Design review: a 94-residue minibinder against a DUF6894 domain protein from Methylobacterium

Target, DUF6894 domain-containing protein (the chain shown may be one domain of it): MPRFFGHMHTPAGIEVDRTGLEFPSFEAAYLAICQCIMEIMSEADVRKILPERCWFEITDAAGRCLMKVPFAEAVEQALRALRDAARR
Starting binder: GREEIEEILRRIIKVLRELSKKMDNKEIKKILREMIEVLEEYLENGVSPLTEEDLPYLLFLFAFVKVIIEEYGETSEEWEEELLEILRELRRRR

Predicted starting complex, target first:
Amino acid sequence: MPRFFGHMHTPAGIEVDRTGLEFPSFEAAYLAICQCIMEIMSEADVRKILPERCWFEITDAAGRCLMKVPFAEAVEQALRALRDAARR
Amino acid sequence: GREEIEEILRRIIKVLRELSKKMDNKEIKKILREMIEVLEEYLENGVSPLTEEDLPYLLFLFAFVKVIIEEYGETSEEWEEELLEILRELRRRR
Repeated sequence: MPRFFGHMHTPAGIEVDRTGLEFPSFEAAYLAICQCIMEIMSEADVRKILPERCWFEITDAAGRCLMKVPFAEAVEQALRALRDAARR
Repeated sequence: GREEIEEILRRIIKVLRELSKKMDNKEIKKILREMIEVLEEYLENGVSPLTEEDLPYLLFLFAFVKVIIEEYGETSEEWEEELLEILRELRRRR
């Protein structure tokens, strides 16, 4: 399984992911990053984390940037999940 | 119980509507309207009440709104109390 890395960019700097995680696909890594954003924002004082100023950079093992995921994009994912739950 | 969560959701929707009227940012207004639509679906359908599995999504969305409220110079105390009430209700249902 390929290994992906998620580096968090904030106004304070970059929090580098030195470990990474193996996922069956890039899409799986993307969804995990969205979940990670949701957990970070749910437990942090959001006055210190402005979603429009923060984003994850997903890279492969060679360090190539595959995608940038703004924290705001996770809002759409959370809304989609709640809408699906409401319709159960 | 379920009736308490529904009452809290109605109050939250009211706050979101007032906040949406104050917004000039189109992306934030869209997000607020989508939040209202989702919460209204919970109230309309009633078949699938909020559960602990929904909690991470709700906490994240509520934290997002708190940032917006405070950036517009308003106090978020009432909003925080609503969030805490929902949080307590959902976590007691493990």

The site is mostly helical. Its greasy part is formed by target residues M38, M41, V75, A78, L79, L82, A85 and A86, with P51 on a nearby loop. Charged residues surround it: R47, R83, R87 and R88 are basic, E39 and E76 acidic. The binder meets this surface with its helices 2 and 3. In the starting model, binder Y57, F60, L61 and F64 on helix 3 covered the greasy part, while E41 on helix 2 and D54 on helix 3 formed salt bridges with target R87 and R88. Binder N45, at the end of helix 2, and S48, on the loop after it, hydrogen-bonded to the target's backbone at A86 and A85.

Each design below was compared with the parent, the best design up to that point. Structures and outcomes alike are computed estimates, and only experiments could confirm them.

The first design carried two edits, Y to F at position 42 on helix 2 and S to T at position 48 on the following loop. Its predicted binding was stronger than the parent's, and both edits were kept. F42 packed against target L82, A85 and A86 just as Y42 had. T48 lost the hydrogen bond to the backbone of A85 and the contact with R88, so that bond was apparently dispensable. The tyrosine hydroxyl had no target partner in the model, which may be why losing it did no harm.

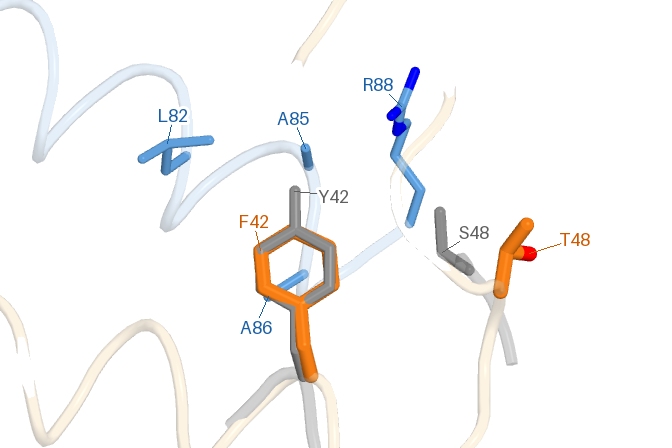
Y to F at position 42 and S to T at position 48, with the old side chains gray, the new ones orange and target residues L82, A85, A86 and R88 blue. Here and below, any dashes link polar atoms that lie close in one sampled model; the text follows the consensus of the predictions, so the two can differ.

The next design put F in place of L at positions 59 and 61, both on helix 3. It was inferior by the score, and the parent stayed. L61 had packed on target A78 and L79, while L59 had only grazed S42. With both phenylalanines in place the model no longer settled on a trustworthy arrangement, so there are no new contacts to interpret. Added bulk is a possible cause, but the two edits were not separated.

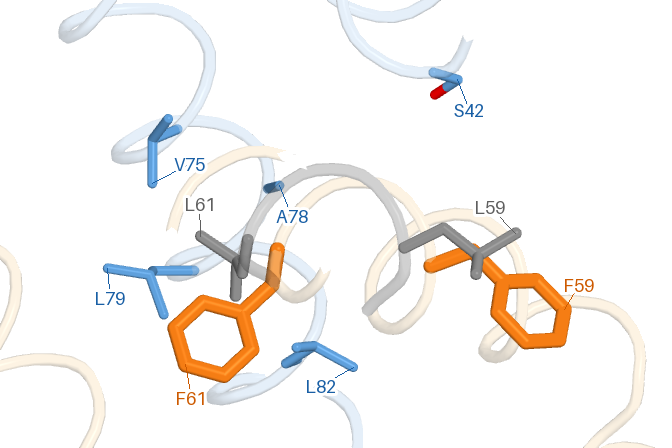
L to F at positions 59 and 61, near target residues S42, V75, A78, L79 and L82.

Two helix 2 edits followed, V to I at position 38 and N to G at position 45. The calculation saw no real difference, and neither was kept. I38 held V38's contacts with target L82 and R83 and added L79. G45, having no side chain, gave up the hydrogen bond to the backbone of A86. A small gain may have offset a small loss, though the pair cannot show it.

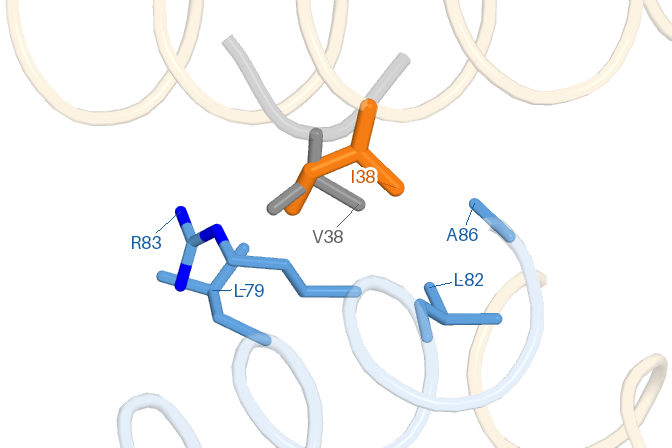
V to I at position 38, with target residues L79, L82, R83 and A86.

Another design changed E to Q at position 34 on helix 2 and R to K at position 91 on helix 4. Its score was level with the parent's, and the parent stayed. E34 had sat near target E76, a like charge; neutral Q34 packed on L79 instead. Position 91 touched nothing steadily before or after. Easing one repulsion at the rim seems to have been worth little here.

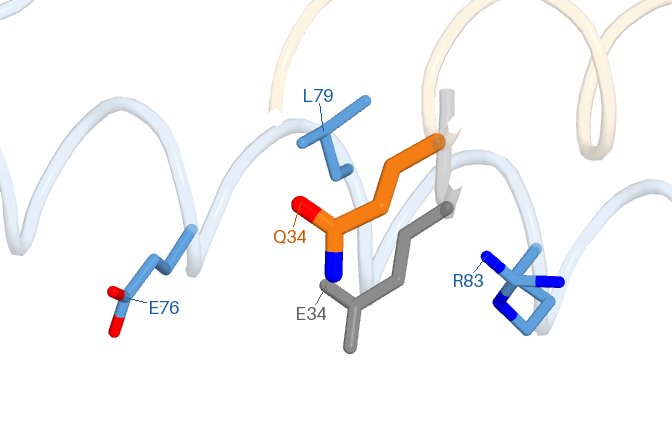
E to Q at position 34, with target residues E76, L79 and R83.

Three edits then fell close together on helix 3: P to T at position 56, Y to M at position 57 and F to G at position 60. This design was favored by the calculation and became the parent. T56 packed on target E39. M57 kept Y57's contacts with A78, A81 and L82 but lost M38. G60 gave up most of a broad contact that F60 had made with M38, M41, A74, V75 and A78. Elsewhere, binder E37 gained a salt bridge with target R83. A slimmer helix face may have let the chains fit together better, but no single edit can take the credit.

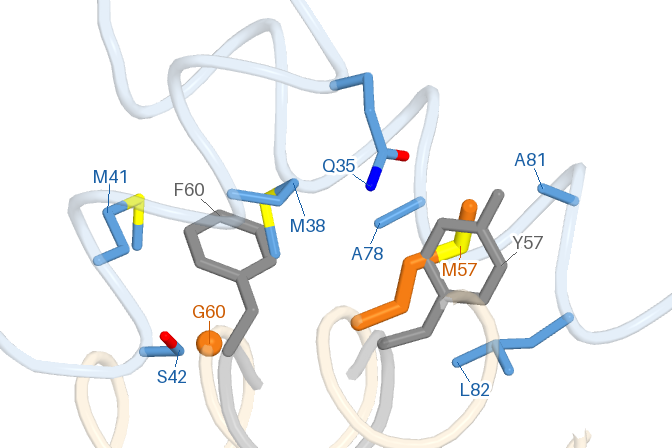
Y to M at position 57 and F to G at position 60, with target residues Q35, M38, M41, S42, A78, A81 and L82.

A single edit came next, F to Y at position 64 on helix 3. The modelled interaction got stronger, and Y64 was carried forward. The ring still packed on target M41, P51 and V75, and now also reached A72. The tyrosine formed a hydrogen bond with target E52 as well. Its added hydroxyl, which phenylalanine lacks, plausibly explains the gain, since the aromatic packing was kept.

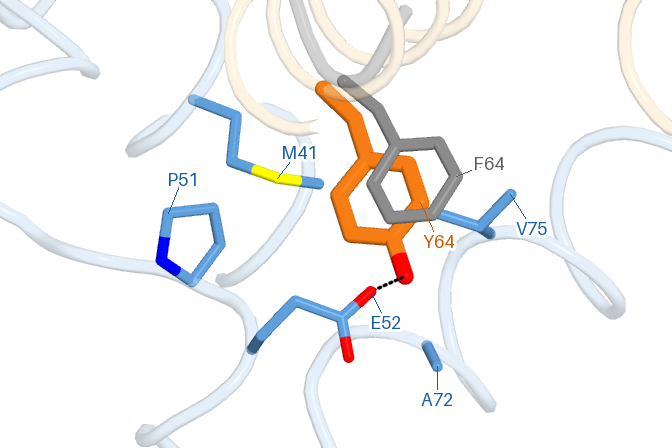
F to Y at position 64, with target residues M41, P51, E52, A72 and V75.

One position earlier on the same helix, A was changed to F at position 63. Predicted binding was essentially unchanged, and the edit was dropped. A63 had only brushed target M41 and V46, whereas F63 packed on M41, S42 and D45. Two of those three neighbors are polar, which may be why a large greasy ring gained so little.

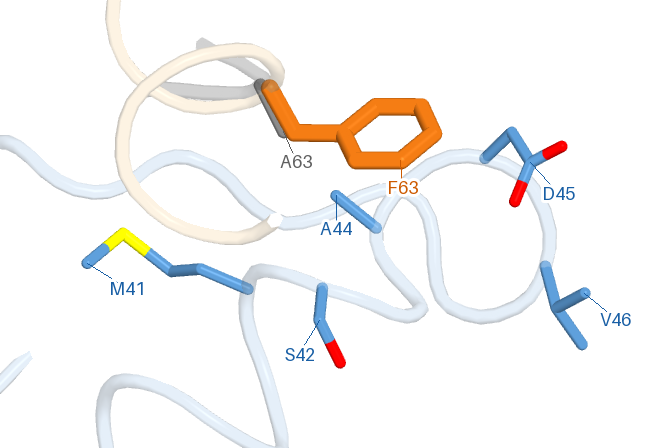
A to F at position 63, with target residues M41, S42, A44, D45 and V46.

On helix 4, E became R at position 81. The score barely moved, and the parent was retained. Neither side chain held a steady contact with the target, so reversing the charge there had little to act on. A few small contacts shifted elsewhere, without visible benefit.

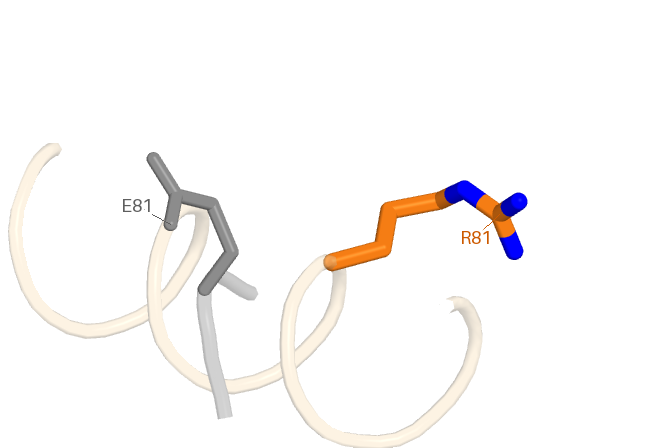
E to R at position 81, with the old binder laid onto the new pose; no target residue is close enough to be drawn.

The same E to R edit at position 81 returned alongside G to L at position 60 on helix 3. This design was strongly disfavored by the calculation, and the parent stayed. L60 packed on target M38, where G60 had only skimmed M38, M41 and S42, but contacts from binder E34, D54 and T56 were lost. Since the position 81 edit had been neutral alone, the leucine is the likelier cause. There may be too little room for it.

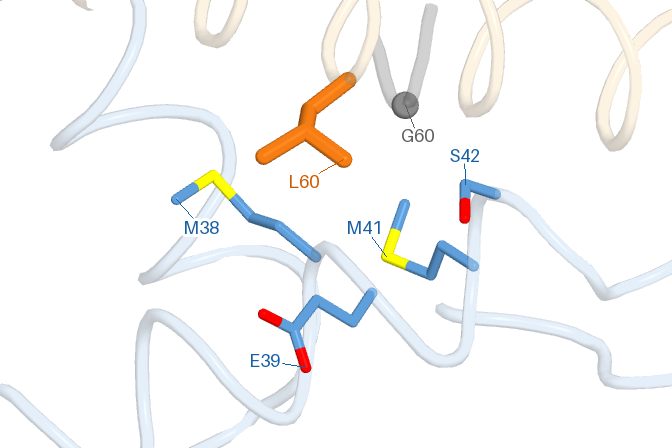
G to L at position 60, with target residues M38, E39, M41 and S42.

Three changes of charge or polarity were then made together: Y to K at position 64 and K to E at position 66, both on helix 3, and R to Q at position 88 on helix 4. Predicted binding was weaker, and none was kept. K64 formed a salt bridge with target E52 but lost the packing on M41, P51, A72 and V75. E66 gained a salt bridge with target R47, and binder position 88 touched nothing either way. Two new salt bridges did not rescue the design, perhaps because a greasy patch was left poorly covered.

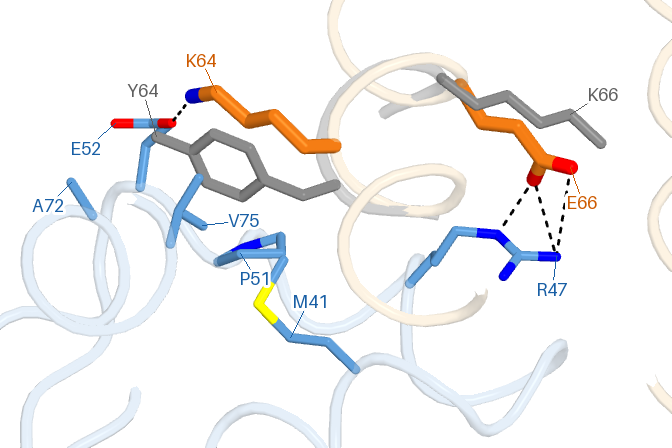
Y to K at position 64 and K to E at position 66, with target residues M41, R47, P51, E52, A72 and V75.

The following design placed aromatic residues at three positions: E to F at 41 on helix 2, and M to Y at 57 and L to Y at 61 on helix 3. It was predicted to destabilize the complex, and the parent stayed. F41 packed on target A86 but could not keep E41's salt bridge with R87. Y57 matched M57's contacts, while Y61 kept V75 and L79 but lost M38 and A78. The lost charge pair is one plausible cause among three edits.

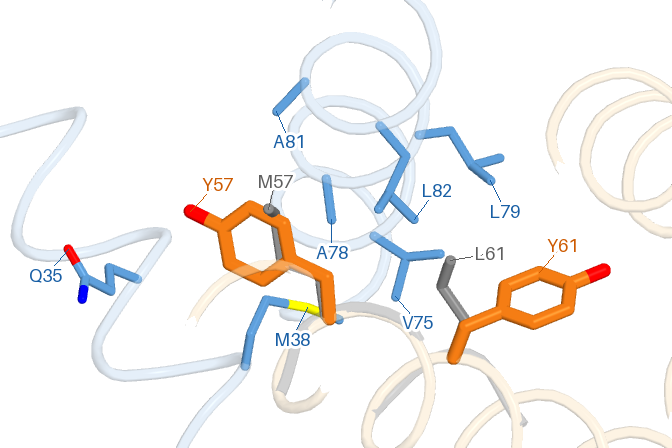
M to Y at position 57 and L to Y at position 61, with target residues Q35, M38, V75, A78, L79, A81 and L82.

Position 38 on helix 2 came up again, now with V to L alone. The result was a tie, and V38 remained. L38 packed on target L82 and R83, exactly as valine had, while F42 lost its contacts with L82 and A85. The added size brought no new contact at this position.

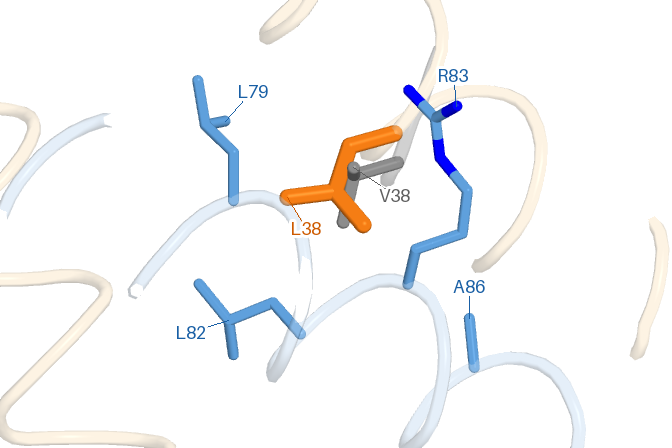
V to L at position 38, with target residues L79, L82, R83 and A86.

Three further edits were combined: V to A at position 38, M to V at position 57 and K to Y at position 66. The design ranked on a par with the parent, and none was kept. A38 still touched target L82 and R83. V57 kept only A78 of M57's four contacts, and Y66 newly packed on V46 and R47. Gains at one end may have balanced losses at the other, but the contacts do not settle it.

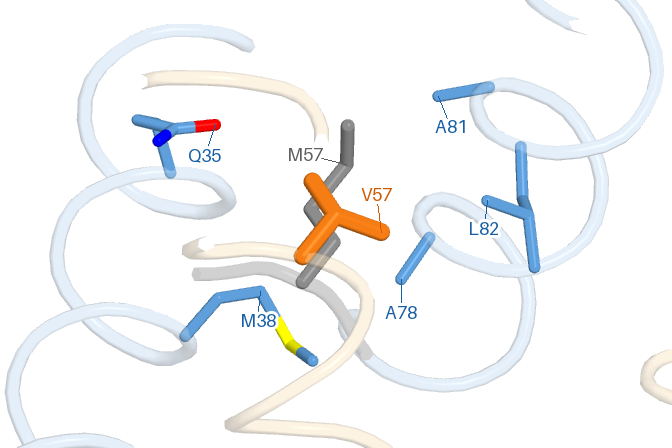
M to V at position 57, with target residues Q35, M38, A78, A81 and L82.

At position 37 on helix 2, E was changed to W. It made no meaningful difference to the prediction, and E37 stayed. E37 had only lightly touched target R83, while W37 packed against it. Flat aromatic rings can sit well on arginine, but that contact replaced a negative charge beside a positive one, which may explain the even result.

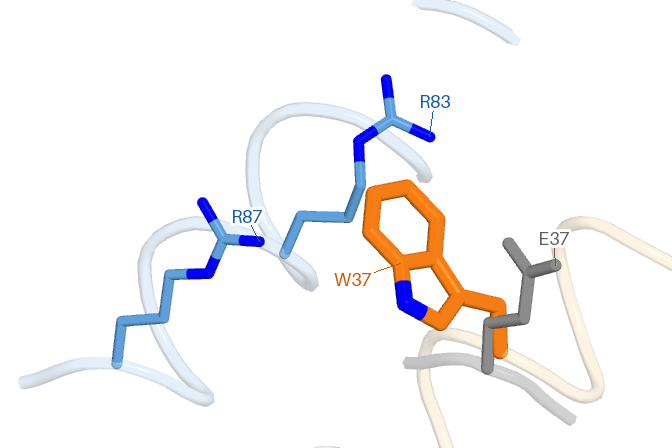
E to W at position 37, with target residues R83 and R87.

Two larger rings were tried on helix 3, M to F at position 57 and G to Y at position 60. The modelled interaction became much weaker, and the parent stayed. F57 kept A78, A81 and L82 but lost M38. Y60 packed on M38 and E39 and hydrogen-bonded to E39, yet T56 lost E39 and L59 lost S42. Bulk at position 60 may again have been hard to fit, though the two edits were not tested apart.

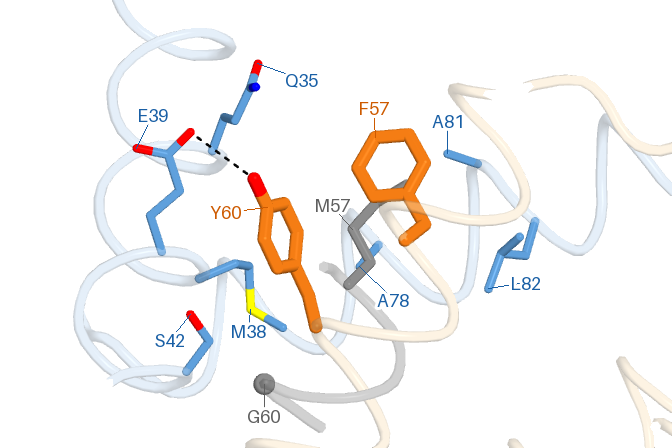
M to F at position 57 and G to Y at position 60, with target residues Q35, M38, E39, S42, A78, A81 and L82.

Two helix 2 edits were paired next, V to I at position 38 and E to D at position 41. This design was superior by the score, and both edits were adopted. I38 kept target L82 and R83 and added L79, as it had before. D41 preserved the salt bridge with R87 on a shorter side chain. More greasy contact with the charge pair intact is a reasonable explanation, but the share of each edit is unknown.

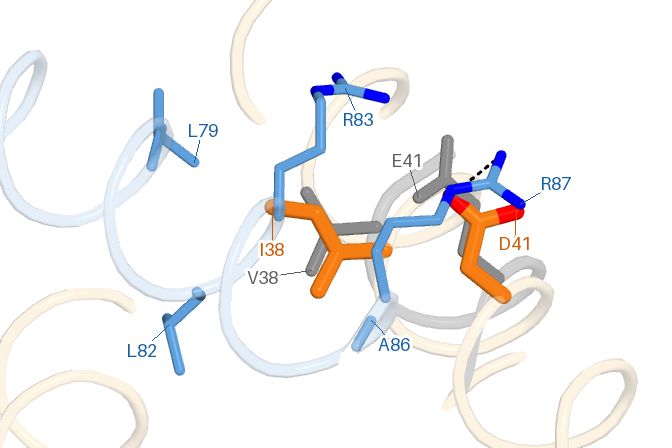
V to I at position 38 and E to D at position 41, with target residues L79, L82, R83, A86 and R87.

That last design was the best of all, and its predicted binding was far stronger than the starting binder's. It carries F42, T48, T56, M57, G60, Y64, I38 and D41.

Final binder: GREEIEEILRRIIKVLRELSKKMDNKEIKKILREMIEILEDFLENGVTPLTEEDLTMLLGLFAYVKVIIEEYGETSEEWEEELLEILRELRRRR

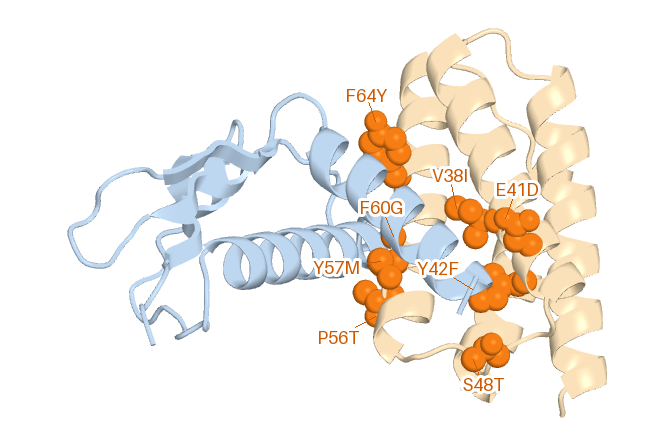
The whole final complex, target pale blue and binder pale orange, with the side chains that differ from the start as orange spheres.

The predictions favor a binder that lays two helices over the greasy strip and meets the arginines at its edge with acids. On helix 2, position 38 suits a mid-sized greasy side chain: isoleucine reached L79, L82 and R83, though it tied in one pairing and won in another. Position 42 can be phenylalanine against A85 and A86. Position 41 should probably stay acidic to pair with R87, and E37 and D54 face R83 and R88 in the same way.

On helix 3, position 64 has the clearest lesson. It wants an aromatic ring over M41, P51 and V75, and tyrosine beat phenylalanine on its own, although its hydrogen bond to E52 is absent from the final model. Position 57 worked with methionine, and position 61 is best left as leucine, since both designs that put an aromatic there scored worse, always with other edits. Position 60 should stay glycine: leucine and tyrosine each appeared in designs that fell far behind. It is also wise not to trade greasy packing for new salt bridges, or to expect much from helix 4 at position 81, which does not reach the target.